# Fitting a nanobody around an exposed valine

A valine stands out from a loop of the target, a DUF1871 domain-containing protein from Bdellovibrio, and all three CDRs of the starting nanobody reached it. Every structure and binding effect described here was computed, not measured.

Target: MSDQTGYKEVLENLRRYLQHWDPVGVIPNLIKDGHAPSEYDSYAGPLYTLLASGASEEKVEEHLKQCLKYMGLHYVEKRDRAMAKSLHTYFKNSGF

Starting nanobody: EVQLVESGGGLVQAGGSLRLSCVASGITISSYAFAWYRQPPGNERDWVATISIKKTYYADSVKGRFTVSRDNAKNTLYLQMNSLEPEDTATYYCWDYYNDIWGQGTLVTVSS

Folding the sequences together gives this model.
Amino acid sequence: MSDQTGYKEVLENLRRYLQHWDPVGVIPNLIKDGHAPSEYDSYAGPLYTLLASGASEEKVEEHLKQCLKYMGLHYVEKRDRAMAKSLHTYFKNSGF
Amino acid sequence: EVQLVESGGGLVQAGGSLRLSCVASGITISSYAFAWYRQPPGNERDWVATISIKKTYYADSVKGRFTVSRDNAKNTLYLQMNSLEPEDTATYYCWDYYNDIWGQGTLVTVSS
């Protein structure tokens, strides 16, 4: 149905945002070698759930900090705050 | 100020091994992703490997022959290169992805 199709489309777009975010710095190189850019796919579902709950931009930022901690990486304010803002704006504008 | 200094390059015969070092200052390597790139003579820089805290990634051309590692106590990244081929001849650079800082490079020449 259209709701399920919209949900899949939003999940796919969130995967693309996460691939663009690429805090490890490997996505372009994996693509160049012909590999699927799936490194961050497991983060899309939890991110969708958070955004769908009505999370503020600040809550999205905190969530990204937790993702980075899981990856063993430092939070980088310029990159990661900008990504949180982009995700929040995207989801707000998606009609969900 | 972040600085990266590569060393350990040299002349080696095909089939041989070499270990490169990248000493970092002004940044703690244990919390960031770093990469090794190489530039063959007359060519563009090519990705070799990336190391984060949790995972390592390799270009297909070096997978199984090269190993990246880090020594947090020495703030140093390593590239262990085994089964070297003449096609591995290049200047090797380490790269701080987040700050966009490159080292000056170390030359590796693999003779047949």
């Amino acid at each position: 149905m259209s709701d399920q199709t919209g949900y899949k489309e939003v999940l796919e777009n969130l995967r693309r945002y996460l691939q663009h975010w690429d805090p490890v710095g490997v996505i372009p190189n994996l693509i160049k070698d012909g590999h699927a850019p799936s490194e961050y796919d497991s983060y899309a579902g939890p991110l969708y759930t958070l955004l769908a709950s009505g999370a503020s931009e600040e809550k999205v930022e905190e969530h990204l900090k937790q993702c980075l901690k899981y990856m063993g990486l430092h939070y980088v304010e310029k990159r990661d705050r900008a990504m949180a803002k982009s995700l929040h704006t995207y989801f707000k504008n998606s009609g969900f | 100020e972040v600085q990266l200094v590569e060393s350990g390059g040299g002349l080696v015969q095909a089939g041989g091994s070499l270990r490169l070092s990248c000493v970092a200052s002004g940044i703690t390597i244990s919390s960031y992703a770093f990469a090794w790139y190489r530039q063959p003579p007359g060519n563009e820089r090519d990705w070799v490997a990336t190391i984060s805290i949790k995972k390592t990634y390799y270009a297909d051309s070096v997978k199984g022959r090269f190993t990246v590692s880090r020594d947090n106590a020495k703030n140093t990244l390593y590239l262990q290169m085994n089964s070297l081929e003449p096609e591995d001849t290049a200047t090797y650079y380490c790269w701080d992805y987040y700050n966009d800082i490159w080292g000056q490079g170390t030359l590796v020449t693999v003779s047949s």

Residues are numbered sequentially along each chain. The valine, V24, lies in the target's D22–G25 loop, flanked on one side by E39 and on the other by the stretch from Y70 to H74.

## Trial 1: Y97F

The binder's Y97, in CDR3, lay against the target's V24 and G25 and hydrogen-bonded to the backbone of D22. The predicted direction of binding with Y97F was steeply downward.

The variant could not be placed reliably on the target. Phenylalanine lacks only the hydroxyl, which suggests that a hydrogen-bond donor toward D22 helped anchor CDR3.

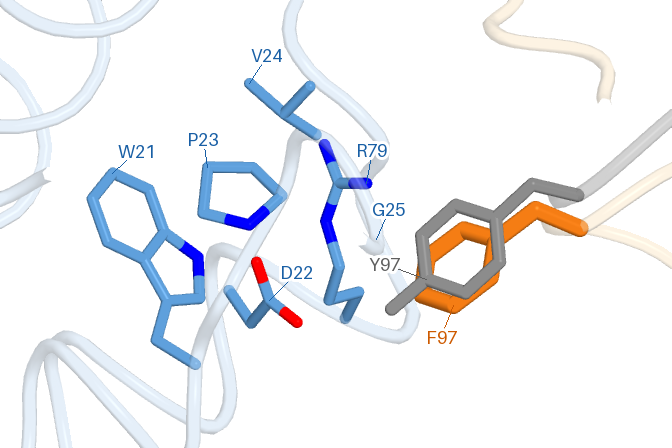
Y97F beside the target's D22, V24 and G25, with the old side chain gray, the new one orange and target residues blue. Here and below, any dashes link polar atoms that lie close in one sampled model; the description keeps to bonds found in a majority of the models.

## Trial 2: K54L

The binder's K54, in CDR2, rested on the target's M71 and G72 and hydrogen-bonded to the backbone of Y70. In predicted binding, K54L was a large step backward from the best design so far.

No dependable binding geometry emerged. A branched, wholly nonpolar side chain may be ill suited to the backbone carbonyls exposed at this helix end.

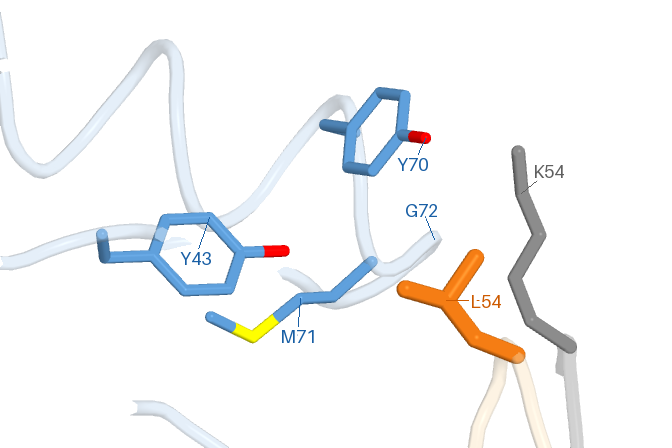
K54L near the target's Y70, M71 and G72.

## Trial 3: A33P/A59F/Y98N

The binder's A33 touched the target's V24, and A59 grazed D33. Its Y98 contacted P23, V76 and R79, hydrogen-bonding to R79 and the P23 backbone. Together, the substitutions loosened the modelled hold on the target.

The variant's position was uncertain. Proline may have strained CDR1, or phenylalanine crowded the interface, but the three effects could not be separated.

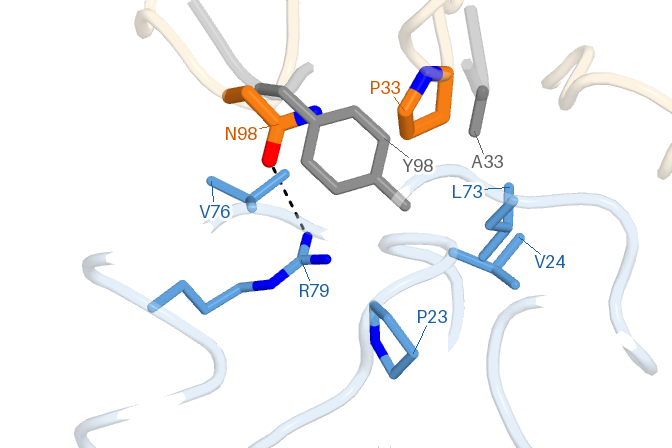
Y98N and A33P with the target's P23, V24, V76 and R79.

## Trial 4: Y32H/T50H

The binder's Y32 leaned on the target's H74, and T50 on V26. Given two histidines, the binder was expected to bind far worse.

It found no well-defined placement. An imidazole may be too bulky for the space beside V26, although neither substitution was tested alone.

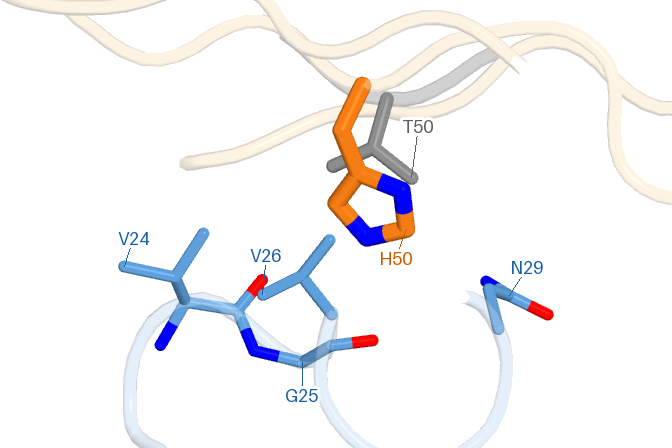
T50H beside the target's V24, G25 and V26.

## Trial 5: S31T/Y32Q/K55Y

The binder's S31 and Y32 both touched the target's H74, with S31 making two hydrogen bonds to it, one between backbones. Its K55 formed a salt bridge with E39. The computed effect of the three substitutions was much weaker binding.

No trustworthy complex resulted. Tyrosine cannot supply the positive charge that complemented E39, which is one plausible cause alongside the two changes in CDR1.

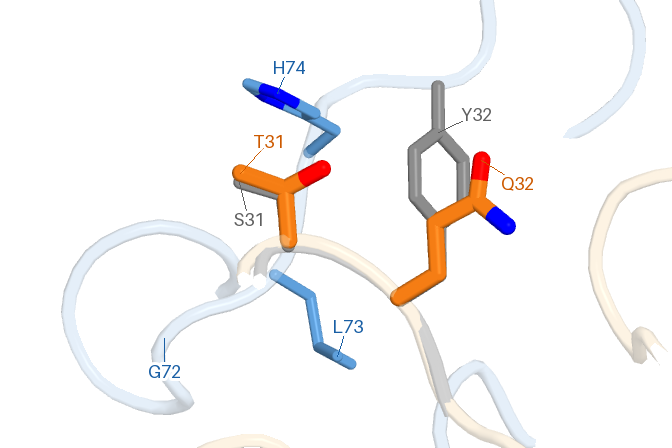
S31T and Y32Q near the target's G72, L73 and H74.

## Trial 6: K54R/Y97F

The binder's K54 met the target's Y70, M71 and G72, while Y97 lay along V24 and G25, bonded to the D22 backbone. With K54R/Y97F, predicted binding fell sharply.

The binding mode was unresolved. Since Y97F had done as much by itself, the trial said little about arginine at position 54, except that it offered no rescue.

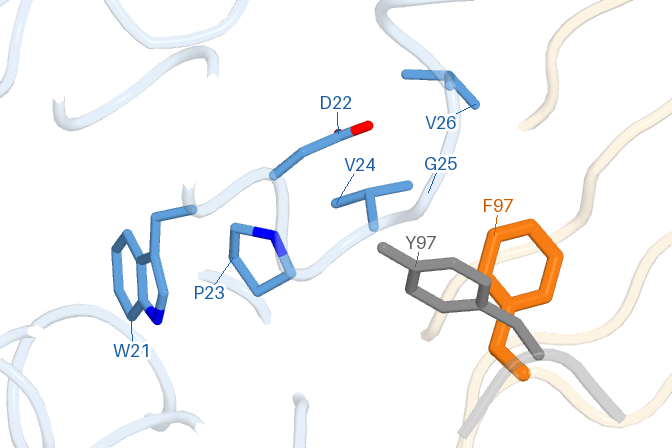
Y97F along the target's loop from W21 to V26.

## Trial 7: I53A

The binder's I53, in CDR2, sat against the target's G72. In computed binding, I53A was a large improvement over the best design so far, and it was carried forward.

Alanine still touched G72, and the neighboring K54 lost its hydrogen bond to the Y70 backbone, so the contacts alone did not explain the gain. Perhaps a methyl group fitted against the glycine backbone more easily than a bulky, branched side chain.

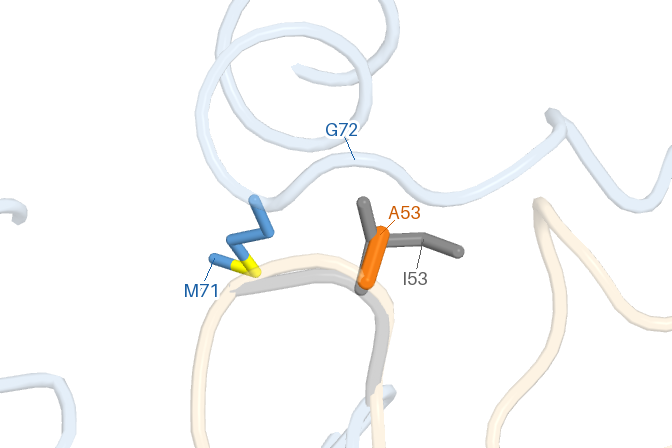
I53A beside the target's M71 and G72.

## Trial 8: S31N/K54Q/Y57E

The binder's S31 touched the target's H74 and shared a backbone hydrogen bond with it, and K54 lay on M71 and G72. Its Y57 covered V24, V26 and E39, hydrogen-bonding to the last. The substitutions left the predicted hold far looser.

The variant settled into no clear position. Y57E is a likely contributor, since it removed a ring from two valines and introduced a negative charge near E39, but it was not isolated.

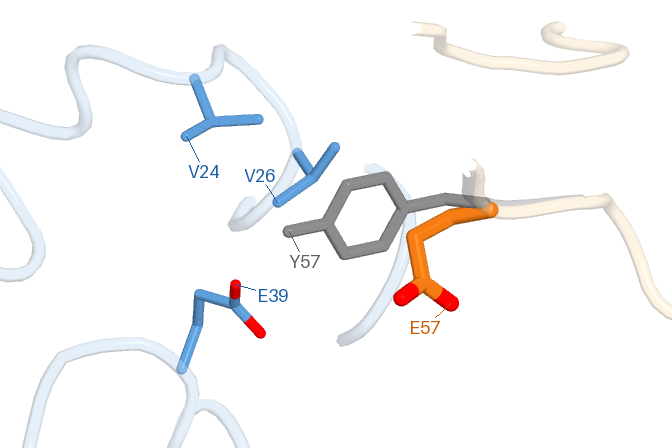
Y57E with the target's V24, V26 and E39.

## Trial 9: Y32F

The binder's Y32, in CDR1, rested against the target's H74. Given Y32F, the binder was predicted to bind about as before, and tyrosine stayed.

Phenylalanine kept the H74 contact. Unlike the hydroxyl at position 97, this one had no hydrogen bond to the target, which probably made it dispensable.

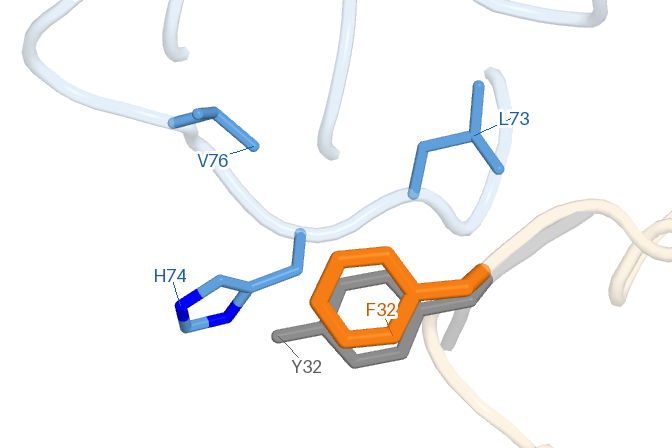
Y32F near the target's L73, H74 and V76.

## Trial 10: T50N/S52T

In CDR2, the binder's T50 touched the target's V26, while S52 only brushed V24, M71 and L73. The computed effect of T50N/S52T was much stronger binding, and both substitutions joined the best design so far.

N50 kept the V26 contact and hydrogen-bonded to the backbones of V24 and G25. T52 nestled against V24 and L73 and bonded to the M71 backbone. The binder's A53 gained a backbone hydrogen bond with G72, while Y32 left H74. Threonine's added methyl suits two aliphatic neighbors, and the gain may reflect a closer fit of CDR2 as a whole more than any single bond.

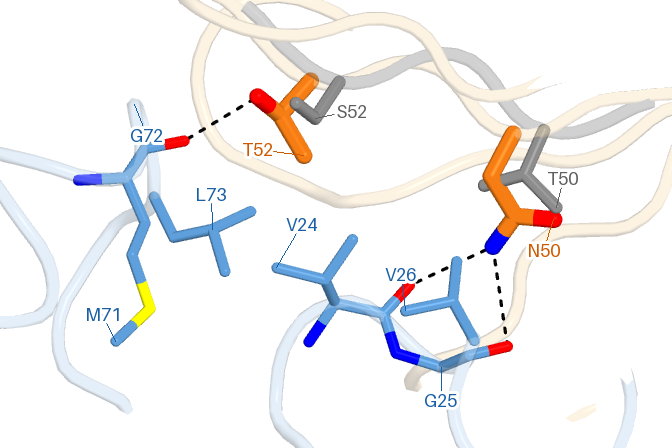
T50N and S52T among the target's V24, G25, V26, M71 and L73.

## Trial 11: Y32G/Y57W/Y98S

The binder's Y32 now only skimmed the target's L73 and V76. Its Y57 spanned V24, V26 and E39, with a hydrogen bond to E39, and Y98 lay against V76 and R79. Predicted binding moved upward, and all three substitutions were kept.

G32 made a backbone hydrogen bond with the target's G72, W57 preserved the tyrosine's contacts, and S98 just grazed H74 and V76. The binder's K54 gained contact with Y70, while A53 lost its contact and bond with G72, and S31 its backbone bond with H74. Glycine may have let CDR1 approach the target's backbone, and indole offers the valines a broader face while still donating to E39. No one substitution could be credited.

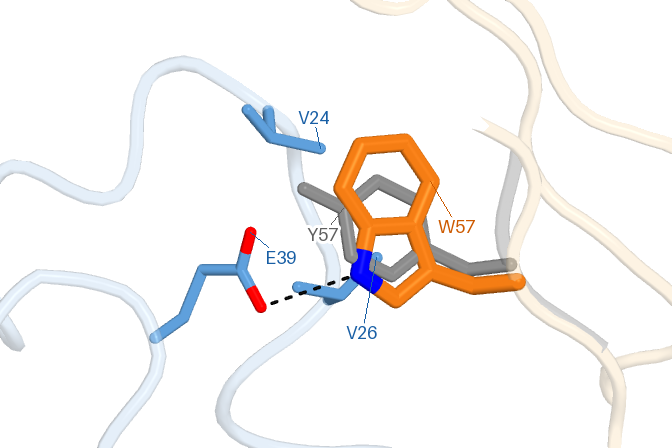
Y57W over the target's V24, V26 and E39.

## Trial 12: K54H/Y97R

The binder's K54 lay along the target's Y70, M71 and G72, and Y97 covered P23, V24 and G25 while bonding to the D22 backbone. In predicted binding, the pair was neither a gain nor a loss, and it was not adopted.

H54 touched M71 and G72 and bonded to the G72 backbone. R97 stayed against V24 and G25 and bonded to the backbones of W21 and D22, but came near the like charge of the target's R79. The binder's N50 lost its bond to G25, and T52 its bond to M71. Both new side chains can donate hydrogen bonds, which may explain why they were tolerated where leucine and phenylalanine were not.

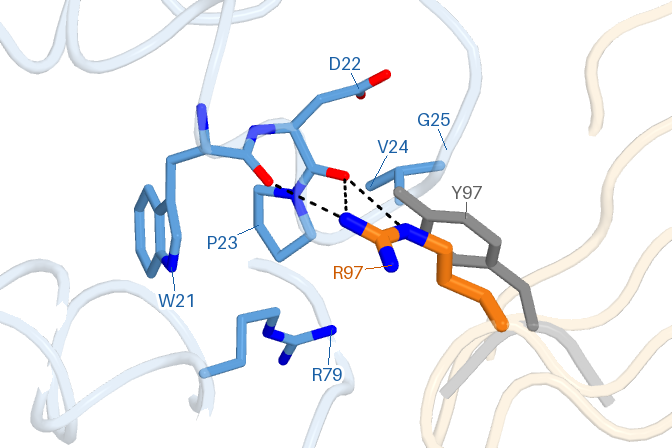
Y97R near the target's W21, D22, V24 and R79.

## Trial 13: G32F/K55N/S98W

The binder's G32 shared a backbone hydrogen bond with the target's G72, K55 paired with E39, and S98 lightly met H74 and V76. With the substitutions, the modelled hold became much looser.

F32 lost the G72 bond and merely brushed L73, N55 had no lasting partner, and W98 leaned on R79. The binder's S31 regained its backbone bond with H74 and A53 its G72 contact, while K54 left Y70. Aromatic residues had been tolerated at positions 32 and 98 earlier, so suspicion falls on the lost salt bridge, without proof.

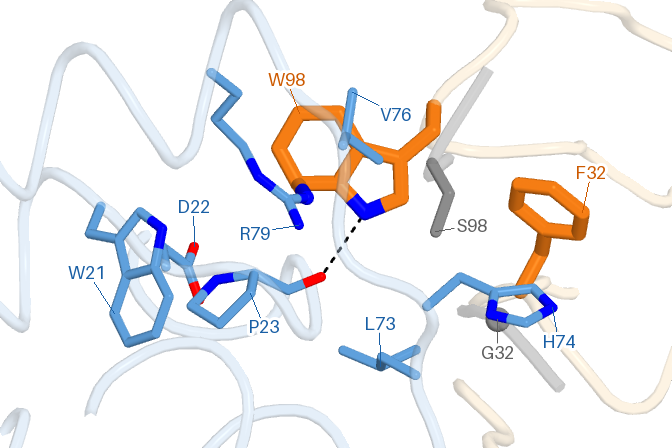
S98W and G32F with the target's L73, H74, V76 and R79.

## Trial 14: S31Y

The binder's S31 hydrogen-bonded to the target's H74. Given S31Y, the binder was expected to bind essentially no differently, so serine remained.

Y31 lay against G72 and H74 without the hydrogen bond, and T52 lost its bond to the M71 backbone. The added ring contact may have roughly offset the polar losses.

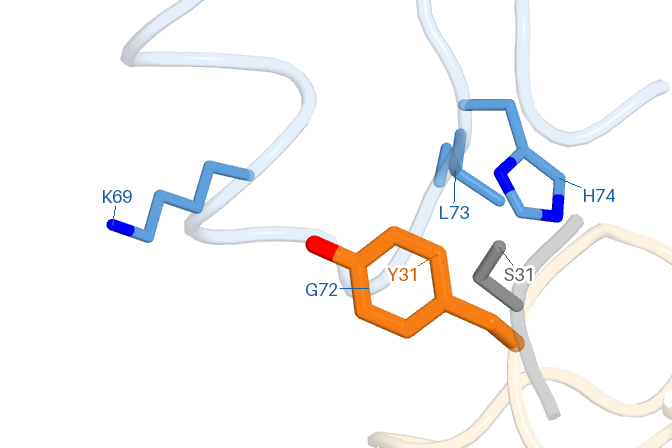
S31Y beside the target's G72 and H74.

## Trial 15: A33L/W57V/Y97K

The binder's A33, W57 and Y97 all touched the target's V24. W57 also covered V26 and bonded to E39, while Y97 met P23 and G25 and bonded to the D22 backbone. The predicted effect was far weaker binding.

No credible arrangement was found. Leucine may have crowded V24, and valine has neither the breadth nor the donor of indole. Lysine can donate hydrogen bonds, so its share of the loss was unclear.

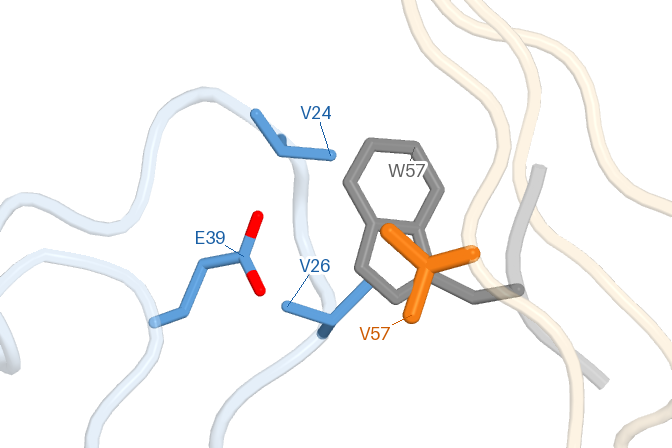
W57V with the target's V24, V26 and E39.

## Trial 16: N50S/N99D

The binder's N50 touched the target's V26 and bonded to the backbones of V24 and G25, while N99 only grazed H74. Predicted binding showed no clear movement, and neither substitution was kept.

S50 lost both bonds and just skimmed V26, and D99 remained marginal at H74. The contacts did not explain why this cost so little, and the asparagine's bonds may have mattered less than they appeared to.

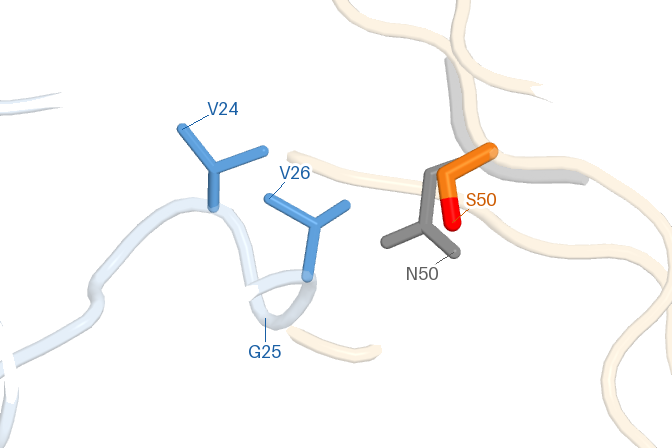
N50S beside the target's V24, G25 and V26.

## What this target wants from a binder

The best design overall came from trial 11 and carried Y32G/T50N/S52T/I53A/Y57W/Y98S. It had a confidently modelled interface and was predicted to bind far better than the start.

Final nanobody: EVQLVESGGGLVQAGGSLRLSCVASGITISSGAFAWYRQPPGNERDWVANITAKKTWYADSVKGRFTVSRDNAKNTLYLQMNSLEPEDTATYYCWDYSNDIWGQGTLVTVSS

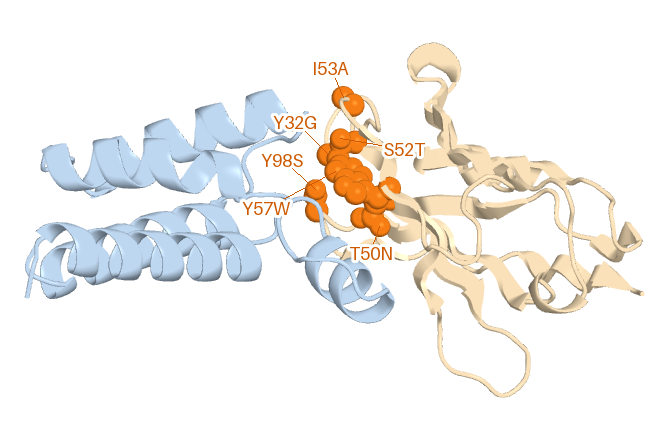
The whole final complex, with the target pale blue, the binder pale orange and side chains that differ from the start as orange spheres.

The predictions favored enclosing the target's V24 with compact residues at binder positions 33 and 52 and larger ones at 57 and 97. Position 57 suited an aromatic donor that covered V24 and V26 and reached E39. Position 97 suited a long donor to the D22 backbone, either tyrosine or, alongside K54H, arginine.

Along the target's Y70–H74 stretch, the predictions favored alanine at binder position 53, the only gain traced to a single substitution, and lysine or possibly histidine at 54. Glycine at 32 and threonine at 52 belonged to improved combinations. Position 50 accepted small polar residues, while 31 and 98 were more permissive. The framework contacts of the binder's Y37 and W47 with N29, and of D60 with H35 and the like-charged D33, persisted but were never varied.

The clearest substitutions to avoid were the wholly nonpolar Y97F and K54L. On the weaker evidence of combined substitutions, the predictions also disfavored enlarging position 33, putting histidine at 50, removing the ring at 57 and giving up the salt bridge between the binder's K55 and the target's E39.